User: The target is an HdeA/HdeB family protein from Rivihabitans pingtungensis.

Target sequence: MNVRLCAPLLAALSLSPLALADTPAQRCQDLLESGMRMAGWEQHCQFNAGVAPALRAAYMQAGCPGIIKDDTVDRTVRQLDAELNGQIQRAGSEAAFCTAVRPAYEDIVGAMPRGR

Starting minibinder: MSAIDRIKALIRAASALADGEPLSDEEIEEFAEAFEEYARRNGGEWSVEDLEEWLRQYRRFRRR

Modelled complex:
Amino acid sequence: MNVRLCAPLLAALSLSPLALADTPAQRCQDLLESGMRMAGWEQHCQFNAGVAPALRAAYMQAGCPGIIKDDTVDRTVRQLDAELNGQIQRAGSEAAFCTAVRPAYEDIVGAMPRGR
Amino acid sequence: MSAIDRIKALIRAASALADGEPLSDEEIEEFAEAFEEYARRNGGEWSVEDLEEWLRQYRRFRRR
């Protein structure tokens, strides 16, 4: 009678659909990651459309600082800094990275408060 | 109105005492509106610890 040994695998599978269920914590984590990623792009590439400030405002308006703990914010910042540095290295230079991501940045600008 | 002005004054003081550059007037307005709405949703109860946590997270988006 060793059915209990399989429970960890089933729990892991169950968590994946719940992560996609758009919980307040998931929405706030998405805003944090998107905002931090855009802050990095705007800083390194001198993109000036204000995507990161807009995502910060959404993060604040959603009350996310009351939902996301400071430990998680620290971990997220470190992960996204490493992600950005790796992307720049793979592109071969900061200039090459910025050229590669500009179309995606412009698509994001066009999708955020439509009016451009 | 008077309550939001008191919240803004507290945010300005807290940001001046924290590490990093103090919040601009525009940043104080954005922060205060969001924090006041949070407090309203939670029955008007908030703490200085809440405000300090919110300020730390807000500043993380500035990168400088």

All structures and binding effects here come from computation, not measurement.

The first trial makes the binder swaps A34E and E53N. A34 rests against target M60 and Q61, while E53 hydrogen-bonds to the backbone of target D70, close to its like charge. Categorise the pair's predicted effect: affinity-enhancing, affinity-reducing or affinity-neutral.

Reply: Affinity-reducing, as predicted, so the starting design remains the current lead. The variant has no reliably modelled placement, which leaves the cause open.

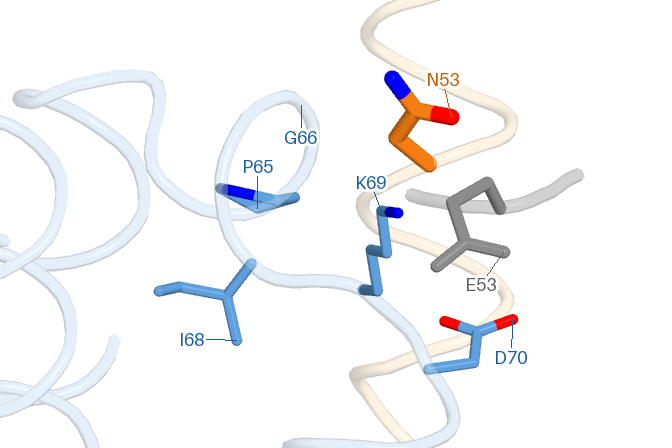
E53N, with the old side chain gray, the new one orange and target residues, including P65 and D70, blue. Dashes in these pictures mark polar contacts in a single prediction; the text goes by what most predictions agree on, which may be fewer bonds.

User: Binder W54 lies against target M60, G63 and P65. Binder Q57 touches target P65 and V73 and hydrogen-bonds to Y59 and the I68 backbone. Is W54R with Q57H a predicted gain of affinity?

Reply: No, predicted affinity falls sharply, and the binding position is uncertain. A charged arginine may be a poor substitute for a broad ring on this nonpolar patch, though either swap could be responsible.

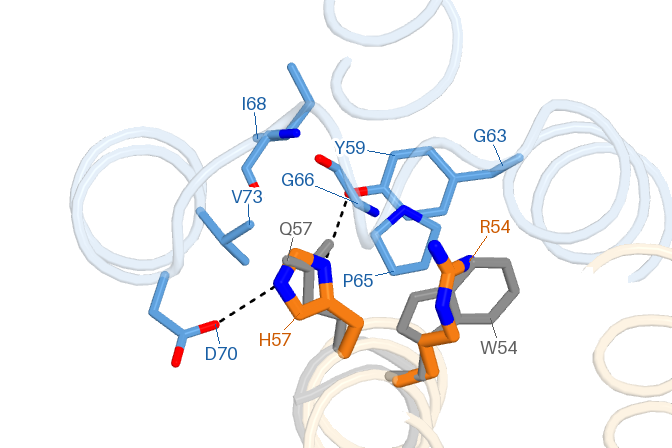
W54R and Q57H beside target Y59, G63, P65 and I68.

User: W54I changes that same tryptophan, and Y58S replaces a tyrosine that touches target M60 and hydrogen-bonds to target R56. Report their expected binding outcome relative to the current lead.

Reply: Likely much impaired, with no dependable model of the complex. Removing two aromatic rings probably leaves target M60 poorly covered.

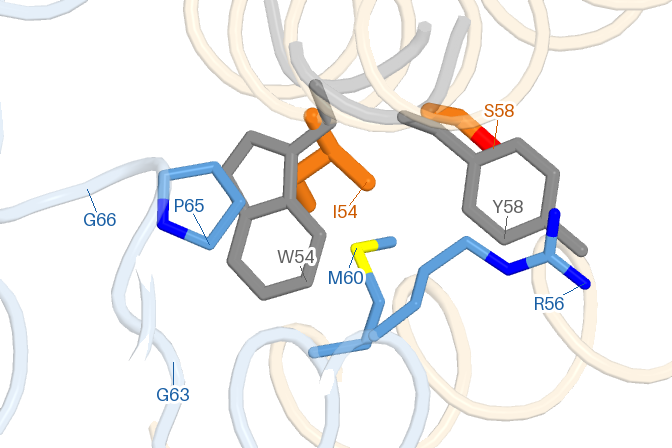
W54I and Y58S overlaid on the earlier design's pose, near target R56, M60 and P65.

User: Binder Y38 has no steady target contact, unlike W54. Is the Y38L, W54A variant predicted to outperform the current lead at binding?

Reply: No, it is predicted to underperform badly, and its contacts cannot be assigned. W54A is the likelier cause, since alanine cannot span the tryptophan's patch, but Y38L might disturb the binder's own fold.

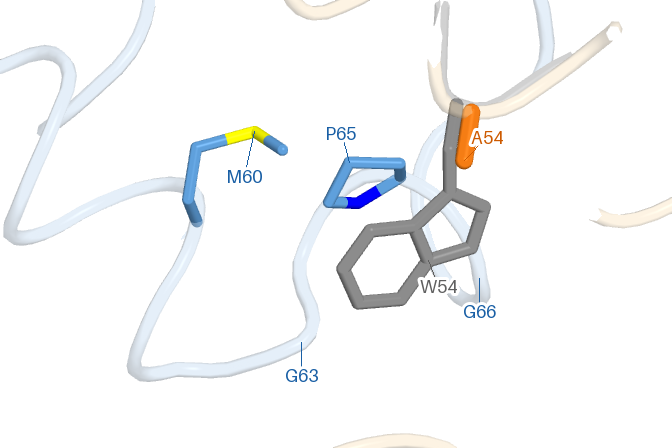
W54A superimposed on the earlier design's pose, with target M60, G63 and P65.

User: Binder E53 sits by target D70, while binder R60 lies along target M36 and V73 and forms a salt bridge with D74. What is the modelled net effect of E53D with R60Y?

Reply: Essentially no net effect on predicted binding, and the current lead stays. D53 keeps a negative charge near target D70, to which binder Q57 gains a hydrogen bond. Y60 touches target M36, V73 and V77 and hydrogen-bonds to D74, which may make up for the lost salt bridge.

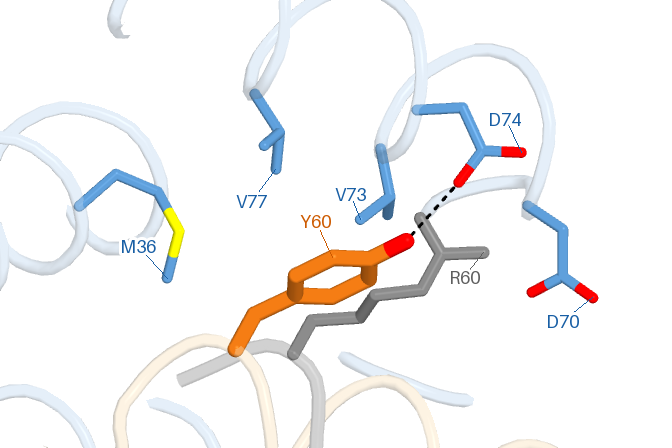
R60Y among target M36, V73, D74 and V77.

User: R60H replaces that same arginine, and A34W enlarges the alanine beside target M60 and Q61. Is the pair predicted to be affinity-enhancing, affinity-reducing or affinity-neutral?

Reply: About affinity-neutral in the prediction, so neither swap is kept. W34 adds contact with target A57, and H60 meets target M36, V73 and V77 without bridging to D74. Binder E30 and Y58 lose their polar bonds to target R56, and binder R63 leaves target A39. Gains and losses may cancel.

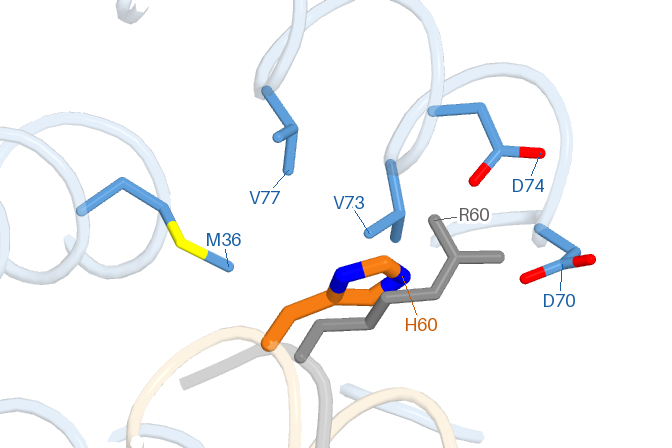
R60H facing target M36, V73 and V77.

User: Binder F61 nestles among target L32, G35, M36, R56 and Y59. Is F61V, with E53T beside target D70, expected to gain affinity?

Reply: No, expected affinity drops steeply, and no trustworthy arrangement emerges. Valine is probably too small to fill the phenylalanine's pocket, although E53T may contribute.

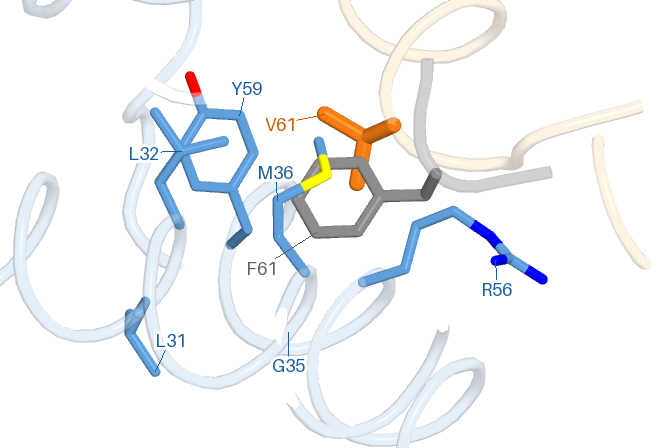
F61V with target L32, G35, M36, R56 and Y59.

User: Q57H and Y58H replace the binder's hydrogen-bond partners for target Y59 and R56, respectively. Report the expected outcome against the current lead.

Reply: Binding is likely severely impaired. The new contacts are uncertain, but histidine may be unable to reproduce either glutamine's bonding geometry or tyrosine's reach across target M60.

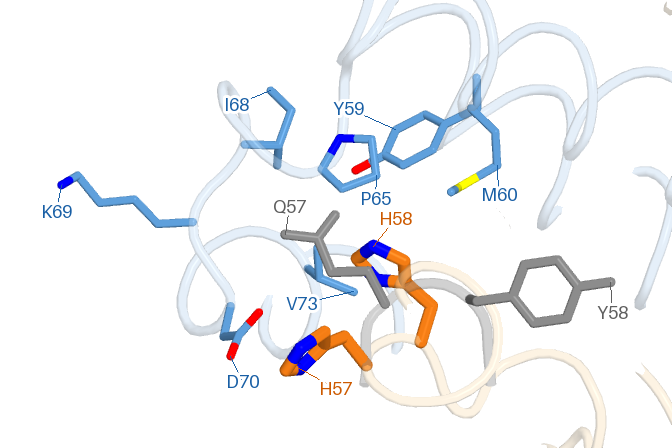
Q57H and Y58H near target Y59, M60, P65 and I68.

User: Binder E27 only grazes target R56, and binder E53 leans on target D70. Should the E27D, E53W variant outperform the current lead in predicted binding?

Reply: No, it is predicted to underperform by a wide margin. Tryptophan might crowd the surface around target D70, but without a reliable complex that is a guess.

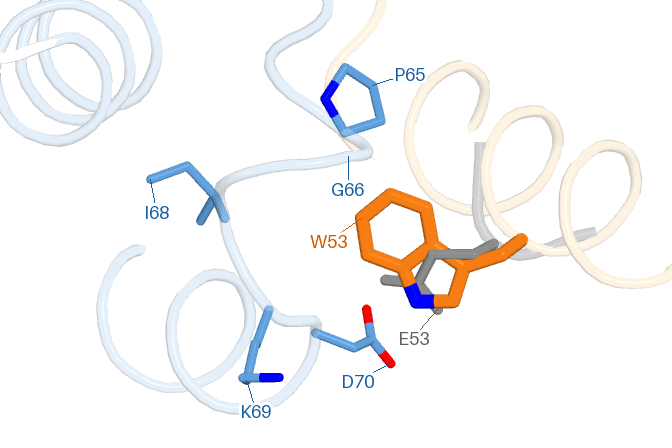
E53W placed on the earlier design's pose, by target P65, K69 and D70.

User: What is the computed net effect of E53N, next to target D70, together with F61I, in the pocket by target M36 and Y59?

Reply: A net loss in computed binding, with the docking left unresolved. Isoleucine is hydrophobic, but its branched shape may fit less well than a flat ring. E53N could share the blame.

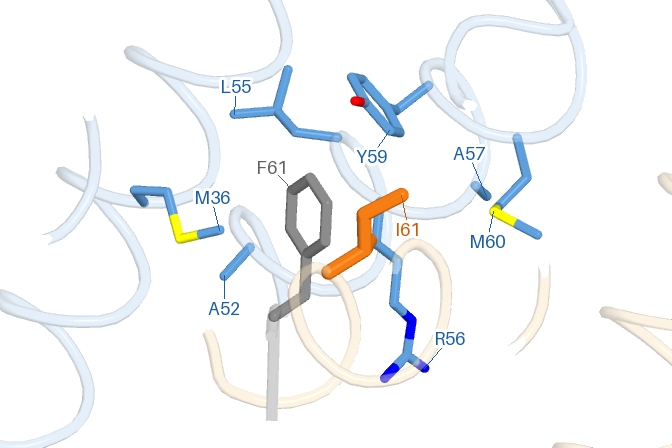
F61I overlaid on the earlier design's pose, with target M36, R56 and Y59.

User: Binder Y58 covers target R56 and M60, and binder R63 touches target A39 and pairs with D81. Categorise the predicted effect of Y58E with R63F.

Reply: Strongly affinity-reducing, according to a prediction that settles on no clear placement. Losing both the ring over target M60 and the charge facing target D81 is a plausible cause.

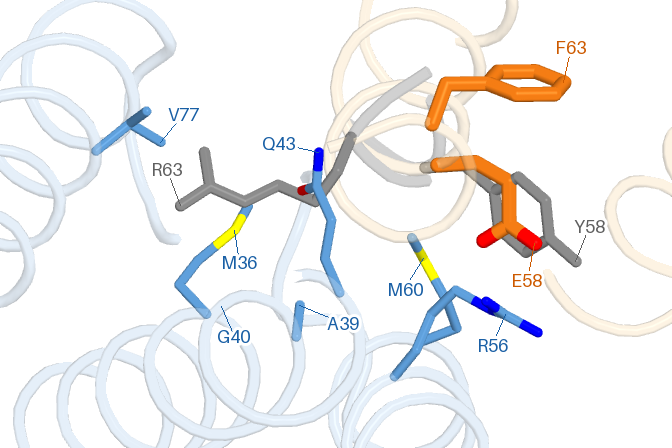
Y58E and R63F with target A39, Q43, R56 and M60.

User: Binder E27 and E33 merely brush target R56 and Q61, respectively. Is E27Y with E33H a modelled gain of affinity?

Reply: No, modelled affinity is greatly reduced, and the binder's position becomes unclear. Such faint original contacts do not explain so large a loss.

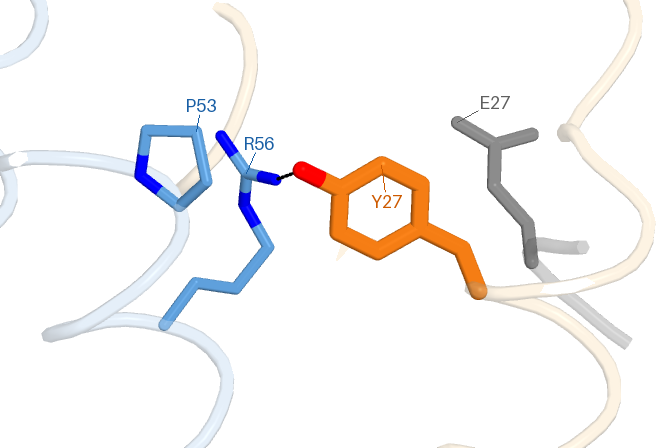
E27Y near target P53 and R56.

User: W54Q and Q57H alter two binder residues that both touch target P65. How is binding expected to compare with the current lead?

Reply: Likely far weaker, with no firm set of contacts. Arginine, isoleucine, alanine and glutamine at binder position 54 all accompany large losses. That suggests the tryptophan's broad face matters, though no trial changes it alone.

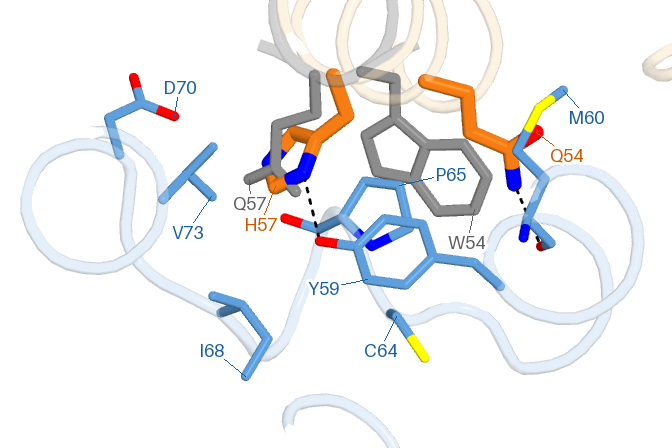
W54Q and Q57H beside target Y59, M60 and P65.

User: E53V replaces the acid near target D70, and Y58W the tyrosine on target R56 and M60. Is this variant predicted to outperform the current lead?

Reply: Yes, it outperforms in predicted binding and becomes the current lead, carrying both swaps. V53 skims target P65 and D70, and W58 lies on target R56 and M60 without tyrosine's hydrogen bond. Binder Q57 gains a hydrogen bond to target D70, while binder F31 loses its packing against target M60. Relief of charge repulsion, a larger ring or both may account for the gain.

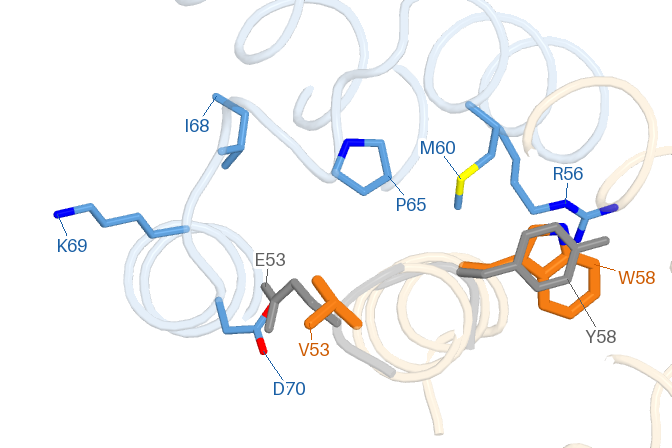
E53V and Y58W with target R56, M60, P65 and D70.

User: In the current lead, neither F31 nor E36 touches the target steadily. What is the predicted net effect of F31L with E36L?

Reply: A large net gain in predicted binding, so both swaps join the current lead. L31 only just reaches target M60, and L36 makes no consistent target contact, so the contacts do not explain it. Leucine favours helices and might steady the binder's second helix.

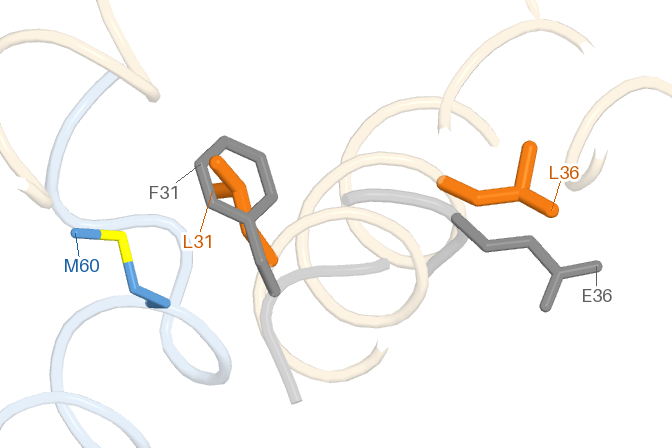
F31L and E36L, shown with target M60.

User: Binder Q57 now hydrogen-bonds to target Y59, D70 and the I68 backbone. Binder R63 touches target A39, pairs with D81 and makes a backbone hydrogen bond to Q43. Which predicted affinity category fits Q57H with R63P?

Reply: Affinity-reducing in the model, so the current lead stands. H57 keeps the bonds to target Y59 and D70 but loses the one to I68, and P63 simply rests on target Q43. Binder V53 settles against target P65, while binder E30 and F61 lose contact with target A57 and M36, respectively. The missing polar links may explain the decline.

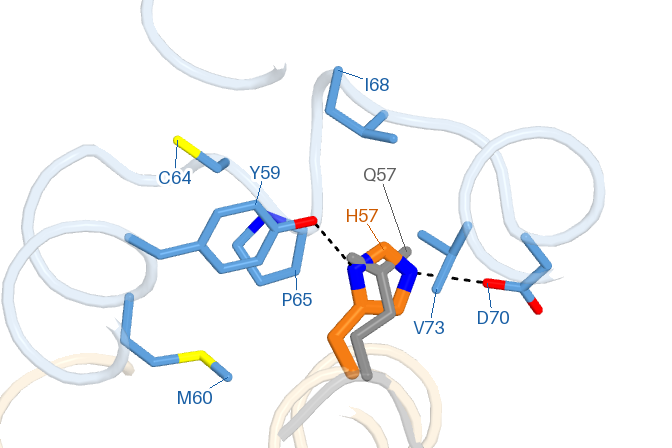
Q57H among target Y59, P65, I68 and D70.

User: Binder R60 spans target M36, V73 and V77 and pairs with D74, as binder R63 does with target D81. Is R60G with R63P a predicted gain of affinity?

Reply: No, it cuts predicted affinity heavily. G60 hardly reaches target M36 and V77, P63 touches target A39 and Q43, and both salt bridges vanish. Since tyrosine and histidine appear tolerated at binder position 60, lost bulk probably matters more there than lost charge.

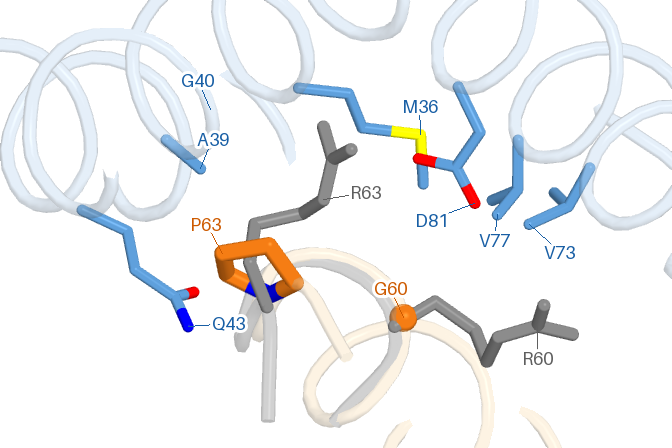
R60G and R63P with target M36, Q43, V77 and D81.

User: Binder R41 lightly contacts target Q61, A62 and G63, and binder R63 engages target A39, Q43 and D81. Report the expected outcome of R41Y with R63L.

Reply: Binding is likely impaired relative to the current lead. Y41 has no stable target contact, and L63 only grazes target Q43. Losing the salt bridge to target D81 would fit every swap tried at binder position 63, though none is made alone.

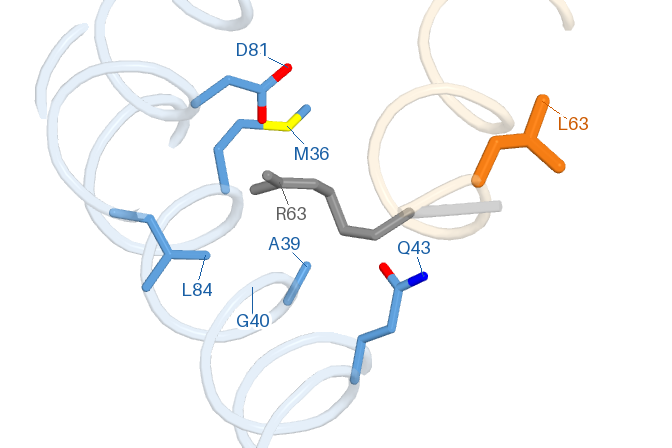
R63L near target A39, Q43 and D81.

User: Which design is best overall?

Reply: The one carrying F31L, E36L, E53V and Y58W, which has a confidently modelled interface and is predicted to bind far better than the start.

Final sequence: MSAIDRIKALIRAASALADGEPLSDEEIEELAEAFLEYARRNGGEWSVEDLEVWLRQWRRFRRR

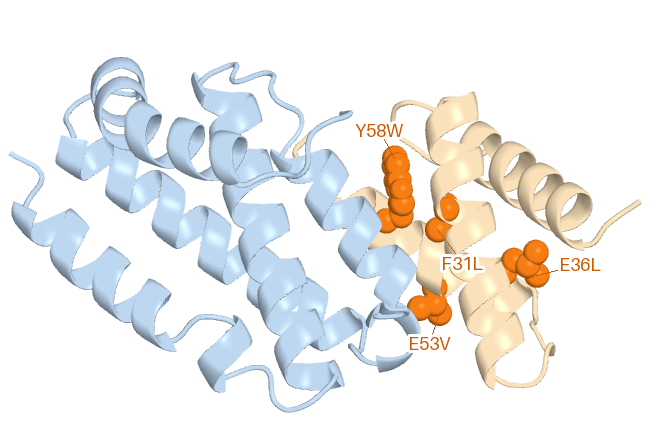
The final complex, with the target pale blue, the binder pale orange and side chains that differ from the start as orange spheres.

User: What does this target want from a binder?

Reply: The predictions favour large aromatic side chains on the binder's third helix: W54 over target M60, G63 and P65, W58 over target R56 and M60, and F61 in the pocket lined by target L32, M36 and Y59.

Around them, they favour binder Q57 for hydrogen bonding and binder R56, R60 and R63 opposite target D70, D74 and D81, although position 60 also appears to accept a ring. Binder E30 pairs with target R56, and binder A34 rests on target M60. The best design also has an uncharged valine at 53 and leucines at 31 and 36, but all swaps come in pairs, so individual credit is uncertain.

The predictions argue against smaller or more polar replacements for the three aromatics, histidine at binder position 57, glycine at 60 and giving up the arginine at 63. Binder E27 also deserves caution, since both variants that alter it fare much worse despite its slight contact.